Scientist: A phenylalanine juts from a helix of our target, a tautomerase cis-CaaD-like domain-containing protein from Actinomycetes, and the starting nanobody gathers around it.

The target sequence is: MSVSLYYSATRPTPLTDVERAAVEGIVTAHMESFPYEYEETLYLYENGAGEPDAIVAGATKMPTDFDRVVPVLDHVLGSLTELRRSLPGAKWRVHLDDFDIPWDETDGYTLPE

The nanobody, numbered sequentially along its chain, is: QLQLVETGGGLVKPGGSLRLSCVVSGFTNPFYIMAWVRQAPGKELEWVSSIIMSAALSYYEDSVKGRFTISTDNAKNTLYLQMSSLKPEDTAVYYCARISKDSTPGDYSHWGQGTQVTVSS

Predicted complex (target, then binder):
Amino acid sequence: MSVSLYYSATRPTPLTDVERAAVEGIVTAHMESFPYEYEETLYLYENGAGEPDAIVAGATKMPTDFDRVVPVLDHVLGSLTELRRSLPGAKWRVHLDDFDIPWDETDGYTLPE
Amino acid sequence: QLQLVETGGGLVKPGGSLRLSCVVSGFTNPFYIMAWVRQAPGKELEWVSSIIMSAALSYYEDSVKGRFTISTDNAKNTLYLQMSSLKPEDTAVYYCARISKDSTPGDYSHWGQGTQVTVSS
Repeated sequence: MSVSLYYSATRPTPLTDVERAAVEGIVTAHMESFPYEYEETLYLYENGAGEPDAIVAGATKMPTDFDRVVPVLDHVLGSLTELRRSLPGAKWRVHLDDFDIPWDETDGYTLPE
Repeated sequence: QLQLVETGGGLVKPGGSLRLSCVVSGFTNPFYIMAWVRQAPGKELEWVSSIIMSAALSYYEDSVKGRFTISTDNAKNTLYLQMSSLKPEDTAVYYCARISKDSTPGDYSHWGQGTQVTVSS
């Protein structure tokens, strides 16, 4: 049994070329800084997995080892924060199965202090 | 201010059951990672189980898997540990604790006072 972090953004306008480059840069930096070889990273589906108006859609399976859960979750949430700030005018949903991760204008998506 | 109060410990025979409770007050954010940790006499702290309270994502130390169940009642702001098939090696003081994003595994930001569980003939 596994739990995944799901994330999507919808907007009536597609990504611009500048926004596409920003997304690619954020994903590249995420991959380069990811702390584990065998855990799932931030992963964006091709073509928004067929969702209408989806400019971002993806999922990350949480580690089965609790020692890795917080580092992985925090790292992916940090990258999703950068993505949201780079893609204005979109409706975002980030959720761990049925639990929606709250957005804070100052701190972004983050785990509780 | 976050406060944690454990109850439900006691003396139980091997094979018995106990349910520990941890009442959590002073919430500042609904997204919490909580843990049960125990310390047997003369031993180091040992992580037992963790849960993200609102997401019900749960994890268990191998030796308790299948015997212990972590759960929450959000209406009561309460974390539970249902313990079944108890063994003498489960004897310990049990703590509930909060894990923050700045914590490493085993380094928790807030702790309860602990409740003693003794499994003995």

Colleague: That is target F66, met by binder I33, W47, S50, Y59 and I99. Binder F31 lies against another hydrophobic patch, formed by target F99, I101, L111 and P112. All structures and binding effects here are computed, not measured.

Scientist: What happens to binding when the binder carries A55V?

Colleague: It is predicted to deteriorate. In CDR2, alanine and the larger valine both rest against target L96 and F99, while binder S100 loses target E113 elsewhere. The local contacts don't explain the decline. The starting design remains the running best.

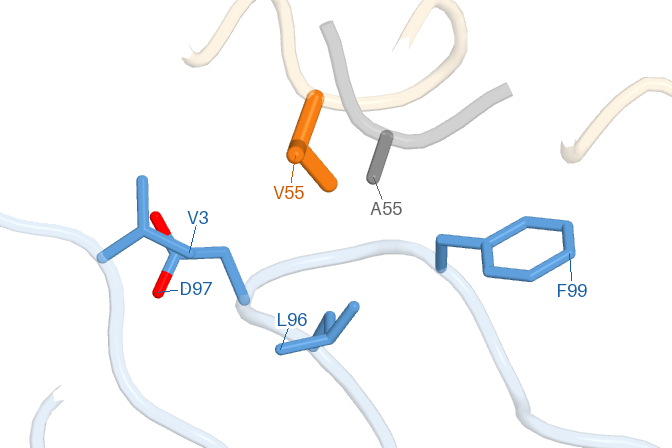
Binder A55V beside target V3, L96, D97 and F99, with the old side chain gray, the new one orange and target residues blue. These views use one predicted model apiece and draw its polar contacts as dashes; the text counts only contacts that most of the models share.

Scientist: How would you categorise I33G, S54R and D102N together?

Colleague: Strongly affinity-reducing, by prediction. Beforehand, binder I33 touches target F66 and L111, S54 meets target F99, and D102 grazes target E113. The variant cannot be placed reliably. Glycine removes a hydrophobic side chain and arginine adds bulk and charge, but neither can be blamed alone.

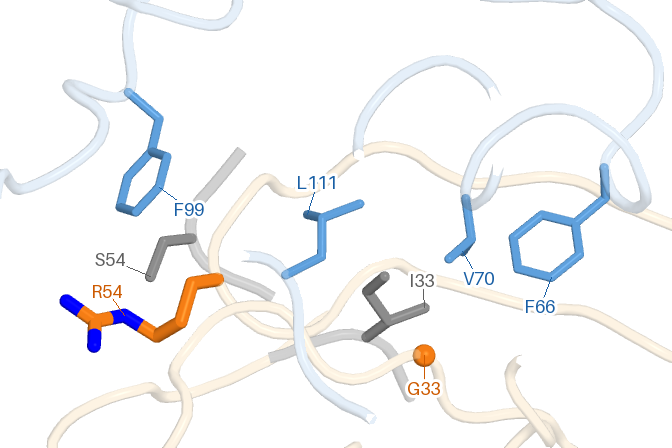
Binder I33G and S54R with target F66, V70, F99 and L111.

Scientist: Does the S54N variant bind more tightly than the running best?

Colleague: Yes, it is predicted to, and S54N is carried forward. Asparagine keeps serine's contact with target F99, and its flat amide may suit that ring. The new contacts are in CDR1, where binder F31 reaches target L77, P102 and T110, so the benefit may be indirect.

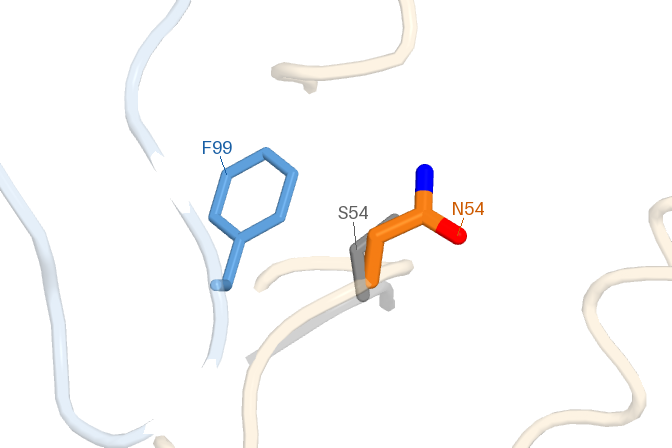
Binder S54N beside target F99.

Scientist: With N54 in place, would A55V make a stronger or a weaker candidate?

Colleague: Weaker, the prediction suggests, so alanine stays. Valine again touches target L96 and F99, as alanine does. Binder F31 gains target L96 but gives up L77, P102 and T110, which looks like a poor exchange.

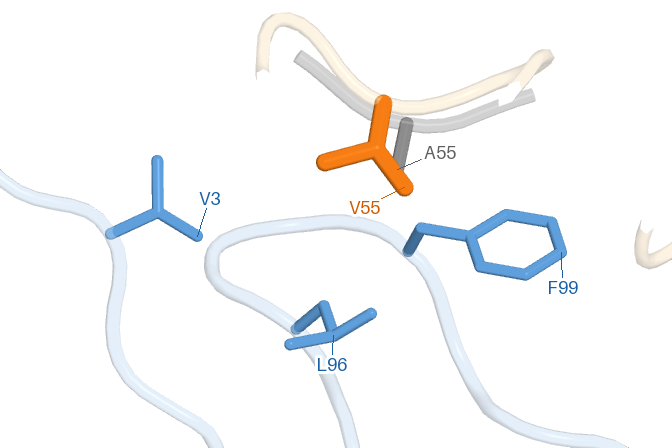
Binder A55V with target V3, L96 and F99.

Scientist: Should I prioritize a binder with F31W, S50N and P105K?

Colleague: No, predicted binding falls sharply. Tryptophan hydrogen-bonds to the target's T110 backbone and reaches L96 and P112, but loses L73 and L77. Binder position 50 still meets target F66, and 105 still grazes target D67. Elsewhere, binder I33, W47 and S100 lose target L111, F66 and E113, respectively. Packing seems disturbed at both patches, though this step isolates no cause.

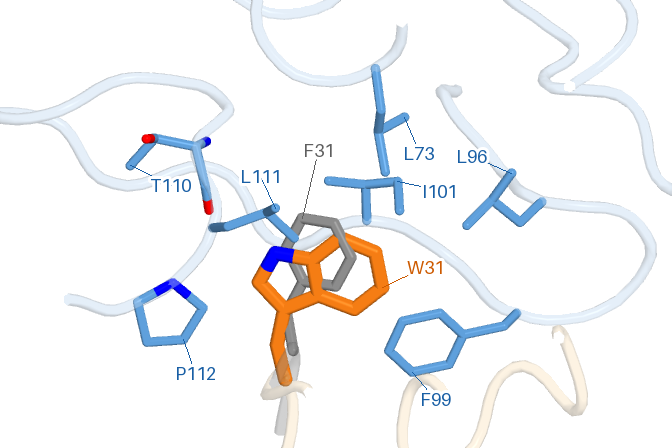
Binder F31W among target L73, L96, F99, I101, T110, L111 and P112.

Scientist: What happens with S50V, N54Y and A56N?

Colleague: Binding is expected to deteriorate badly. The original CDR2 residues touch target F66, F99 and, faintly, D97, respectively. Every replacement is larger, so crowding is plausible, but no dependable pose emerges to show it.

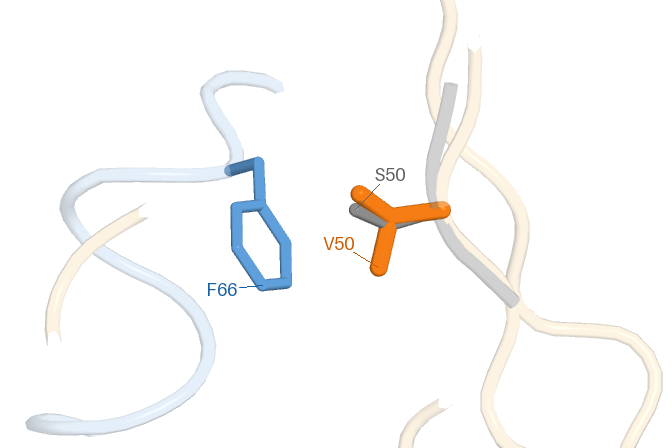
Binder S50V beside target F66.

Scientist: How would you categorise P30G?

Colleague: As strongly affinity-reducing in the model. This CDR1 proline lies against target F99, whereas glycine only brushes target P102. Binder F31 trades target L77 and T110 for P112, which binder N29 loses, and binder P105 gains target D67. Proline restricts the backbone and glycine frees it, so the loop may hold F31 less well.

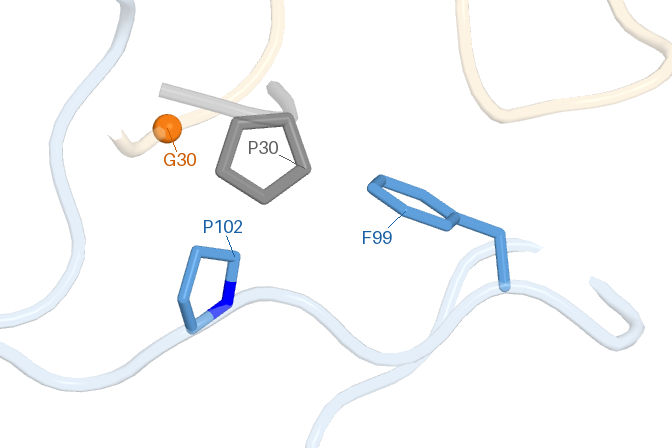
Binder P30G with target F99 and P102.

Scientist: Does A56V bind more tightly than the running best?

Colleague: No, computed binding is weaker. Alanine only skims target D97, while valine settles against target L96 and F99, and the pose shifts. Binder N29 gains a hydrogen bond to the target's P112 backbone, and binder Y32 reaches target L111, but binder F31 leaves target L77, F99 and I101. The local gain apparently costs more valuable packing.

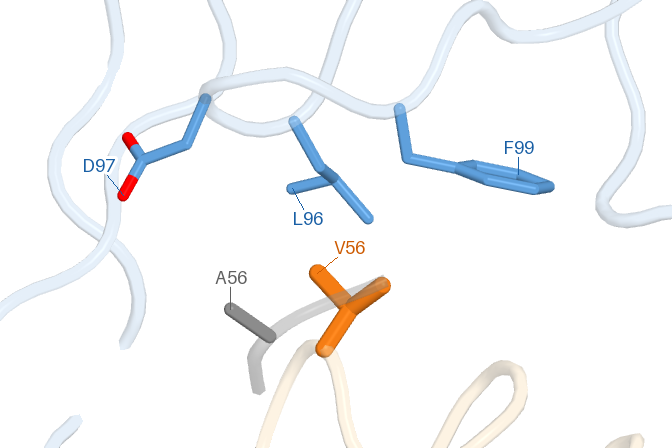
Binder A56V with target L96, D97 and F99.

Scientist: Would I99V, D102R and G106M make a stronger or a weaker candidate?

Colleague: Stronger, by prediction, and these CDR3 mutations join the running best. Valine keeps isoleucine's contact with target F66, and methionine adds one that glycine lacks. Binder position 102 has no stable partner before or after. Binder K101 exchanges target L111 for a salt bridge to target D74, and binder S100 loses target E113. Flexible, nonpolar methionine suits an aromatic ring, but the credit belongs to the set.

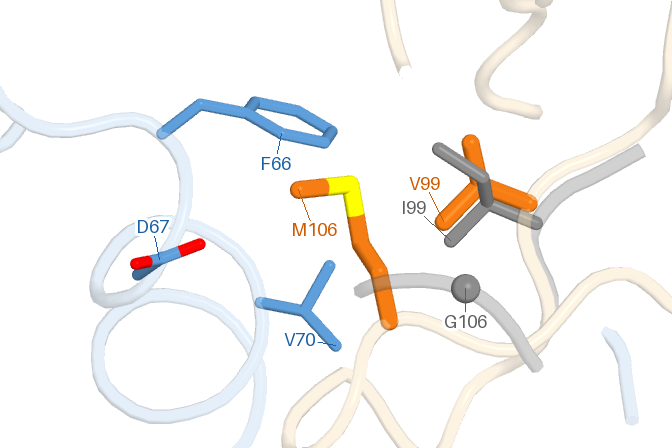
Binder I99V and G106M with target F66, D67 and V70.

Scientist: Should I prioritize F31L, A55L and V99I together?

Colleague: No, modelled binding falls. Leucine at binder 31 keeps target F99, I101 and L111 but loses L73, L77, P102 and T110. Binder positions 55 and 99 keep their partners. Elsewhere, binder R102 gains a salt bridge to target E113, while binder I52 loses target L96. Leucine's shorter reach at 31 is a plausible cause, though not an isolated one.

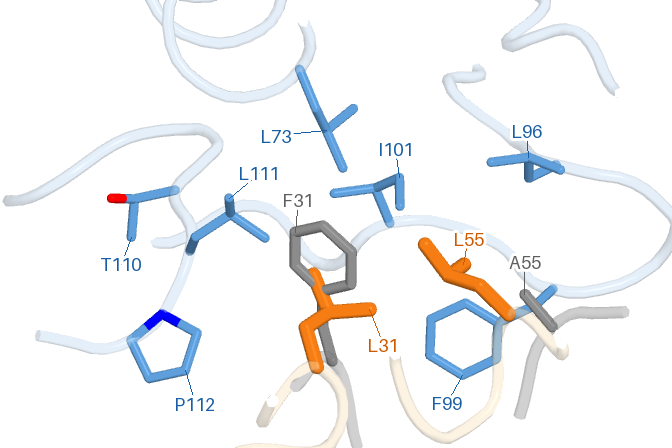
Binder F31L and A55L with target L73, L96, F99, I101 and L111.

Scientist: What happens with F31W alone?

Colleague: Binding is predicted to deteriorate. Tryptophan keeps most of phenylalanine's partners, swapping target T110 for P112. However, binder P30 loses target F99 and binder I33 loses target L111. The larger ring may fit only at its neighbours' expense.

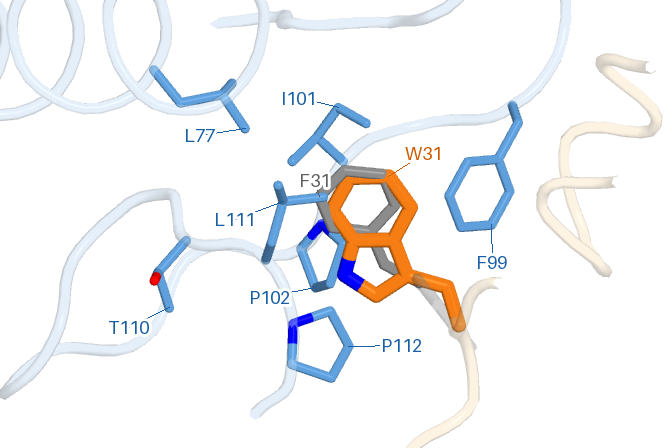
Binder F31W among target L77, F99, I101, P102, T110, L111 and P112.

Scientist: And which category does F31V fall into?

Colleague: Strongly affinity-reducing, as computed. Valine touches target F99, P102, L111 and P112, but no longer L73, L77, I101 or T110. Binder I33 and K101 find new contacts without making up the loss. A short, branched side chain probably cannot span this patch, so being hydrophobic is not enough.

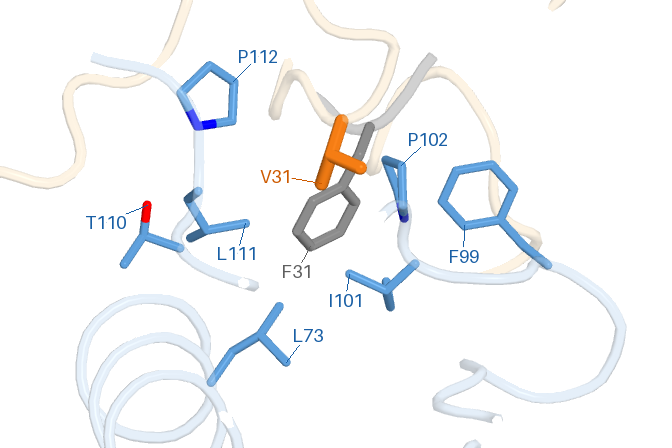
Binder F31V among target L73, F99, I101, P102, T110, L111 and P112.

Scientist: Does a variant with P30G, M53V and A55V bind more tightly than the running best?

Colleague: No, predicted binding is far weaker. Binder position 30 loses target F99 and P102, position 53 loses its faint touch on F99, and position 55 adds target V3. Binder F31 also loses target L77 and P102, and binder N29 loses target P112. This resembles P30G alone, making glycine the likeliest cause, though the others may contribute.

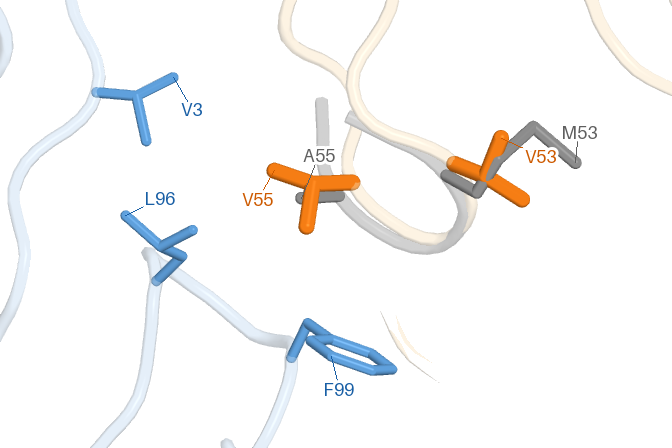
Binder A55V and M53V with target V3, L96 and F99.

Scientist: Would S103A be a stronger or a weaker candidate?

Colleague: Weaker, it seems from the model. This CDR3 serine sits against target V70, while alanine has no lasting contact. Binder K101 regains target L111, but binder M106 comes off target F66. The hydroxyl may help shape the loop, although no hydrogen bond to the target shows up.

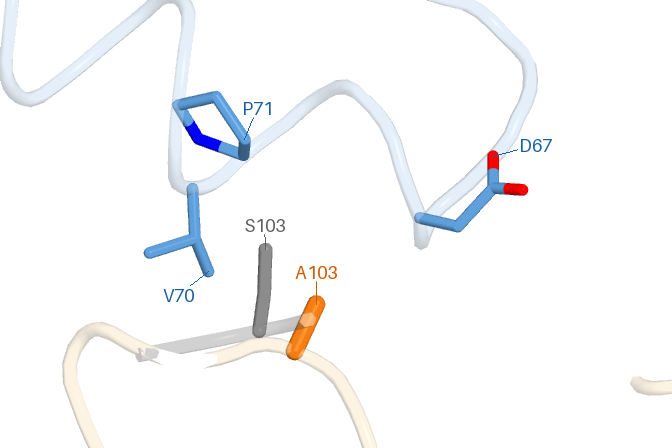
Binder S103A with target D67, V70 and P71.

Scientist: Should I prioritize Y59V?

Colleague: No, expected binding falls steeply. This CDR2 tyrosine hydrogen-bonds to the target's P63 backbone and lies along its T64, D65, F66 and V69. With valine, no trustworthy pose appears. It has neither the ring nor the hydroxyl, and this step cannot say which matters more.

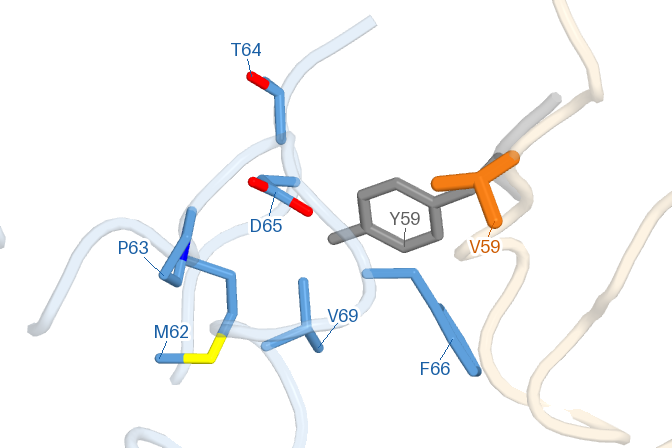
Binder Y59V with target M62, P63, T64, D65, F66 and V69.

Scientist: What happens when the present running best carries A55V?

Colleague: Predicted binding improves, and the mutation is kept. Position 55 still touches target L96 and F99, but binder F31 now gains target L96 without surrendering anything. Since the CDR3 mutations are all that separate this from the previous lone A55V, they may let the binder accommodate the extra bulk.

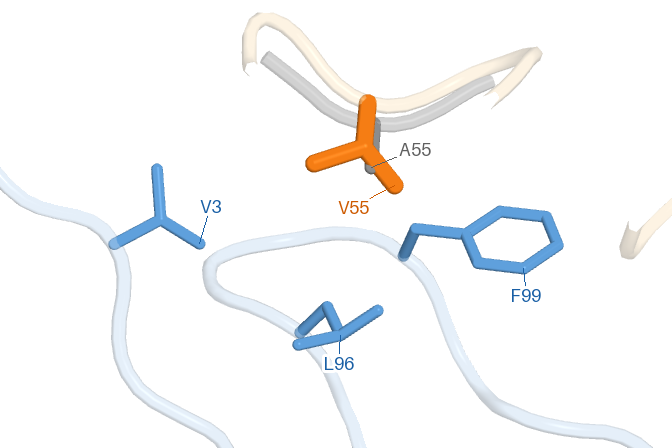
Binder A55V with target V3, L96 and F99.

Scientist: How would you categorise K101I?

Colleague: The prediction is strongly affinity-reducing. In the running best, this CDR3 lysine now hydrogen-bonds to target T110 and leans on target L111. Isoleucine keeps only the L111 contact, and binder F31 loses target L73, L77 and P102 while gaining P112. Lysine's polar tip may help align the neighbouring hydrophobic surfaces.

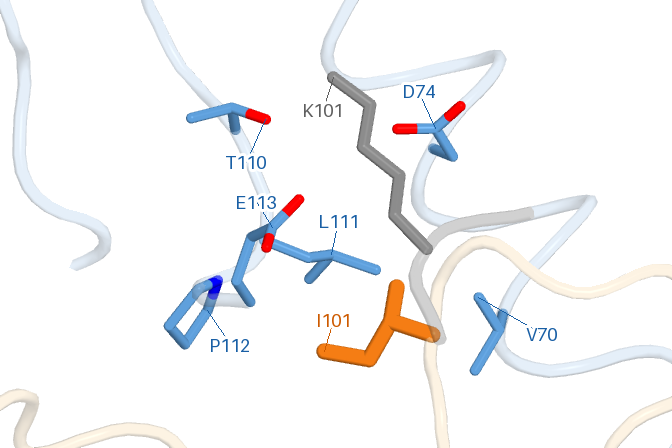
Binder K101I with target V70, D74, T110, L111, P112 and E113.

Scientist: Does N29I bind more tightly than the running best?

Colleague: No, modelled binding is much weaker. Asparagine rests on target P112, whereas isoleucine finds no consistent partner, and binder F31 loses target L77, P102 and T110. Asparagine tolerates backbone shapes that isoleucine resists, so the change may distort CDR1.

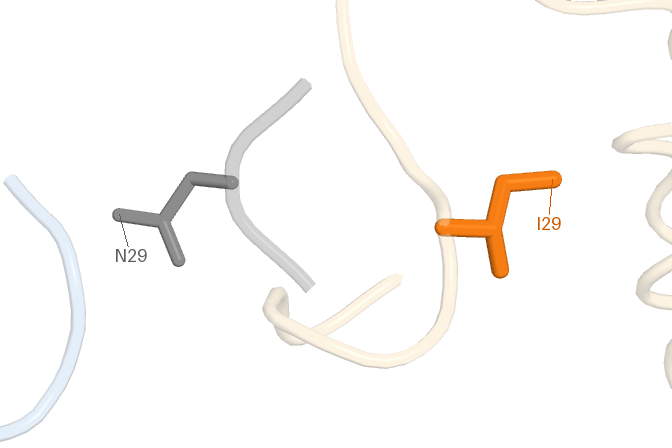
Binder N29I, with the old binder laid onto the new pose and no target residue close enough to draw.

Scientist: Which design is best overall?

Colleague: The one with S54N, A55V, I99V, D102R and G106M. It is predicted to bind far better than the start, with a confidently modelled interface.

Its sequence is: QLQLVETGGGLVKPGGSLRLSCVVSGFTNPFYIMAWVRQAPGKELEWVSSIIMNVALSYYEDSVKGRFTISTDNAKNTLYLQMSSLKPEDTAVYYCARVSKRSTPMDYSHWGQGTQVTVSS

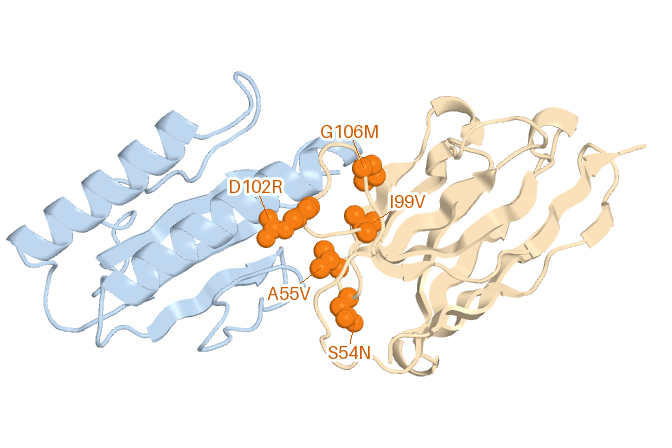
The whole final complex, target pale blue and binder pale orange, with side chains that differ from the start as orange spheres.

Scientist: So what does this target want from a binder?

Colleague: The predictions favor covering both hydrophobic patches. Phenylalanine at binder 31 spans target L73, L77, L96, F99, I101 and L111, apparently supported by binder N29, P30 and the hydrogen-bonding K101. Around target F66, they favor the binder's aromatic W47 and Y59, small S50, and nonpolar I33, V99 and M106, with S103 against target V70. Beside target F99, they prefer asparagine at binder 54, and valine at 55 only with the changed CDR3.

They argue against resizing binder F31, loosening position 30, enlarging A56, shrinking Y59, or making N29, K101 or S103 nonpolar. Above all, they disfavor new contacts that come at the cost of F31's reach across its patch.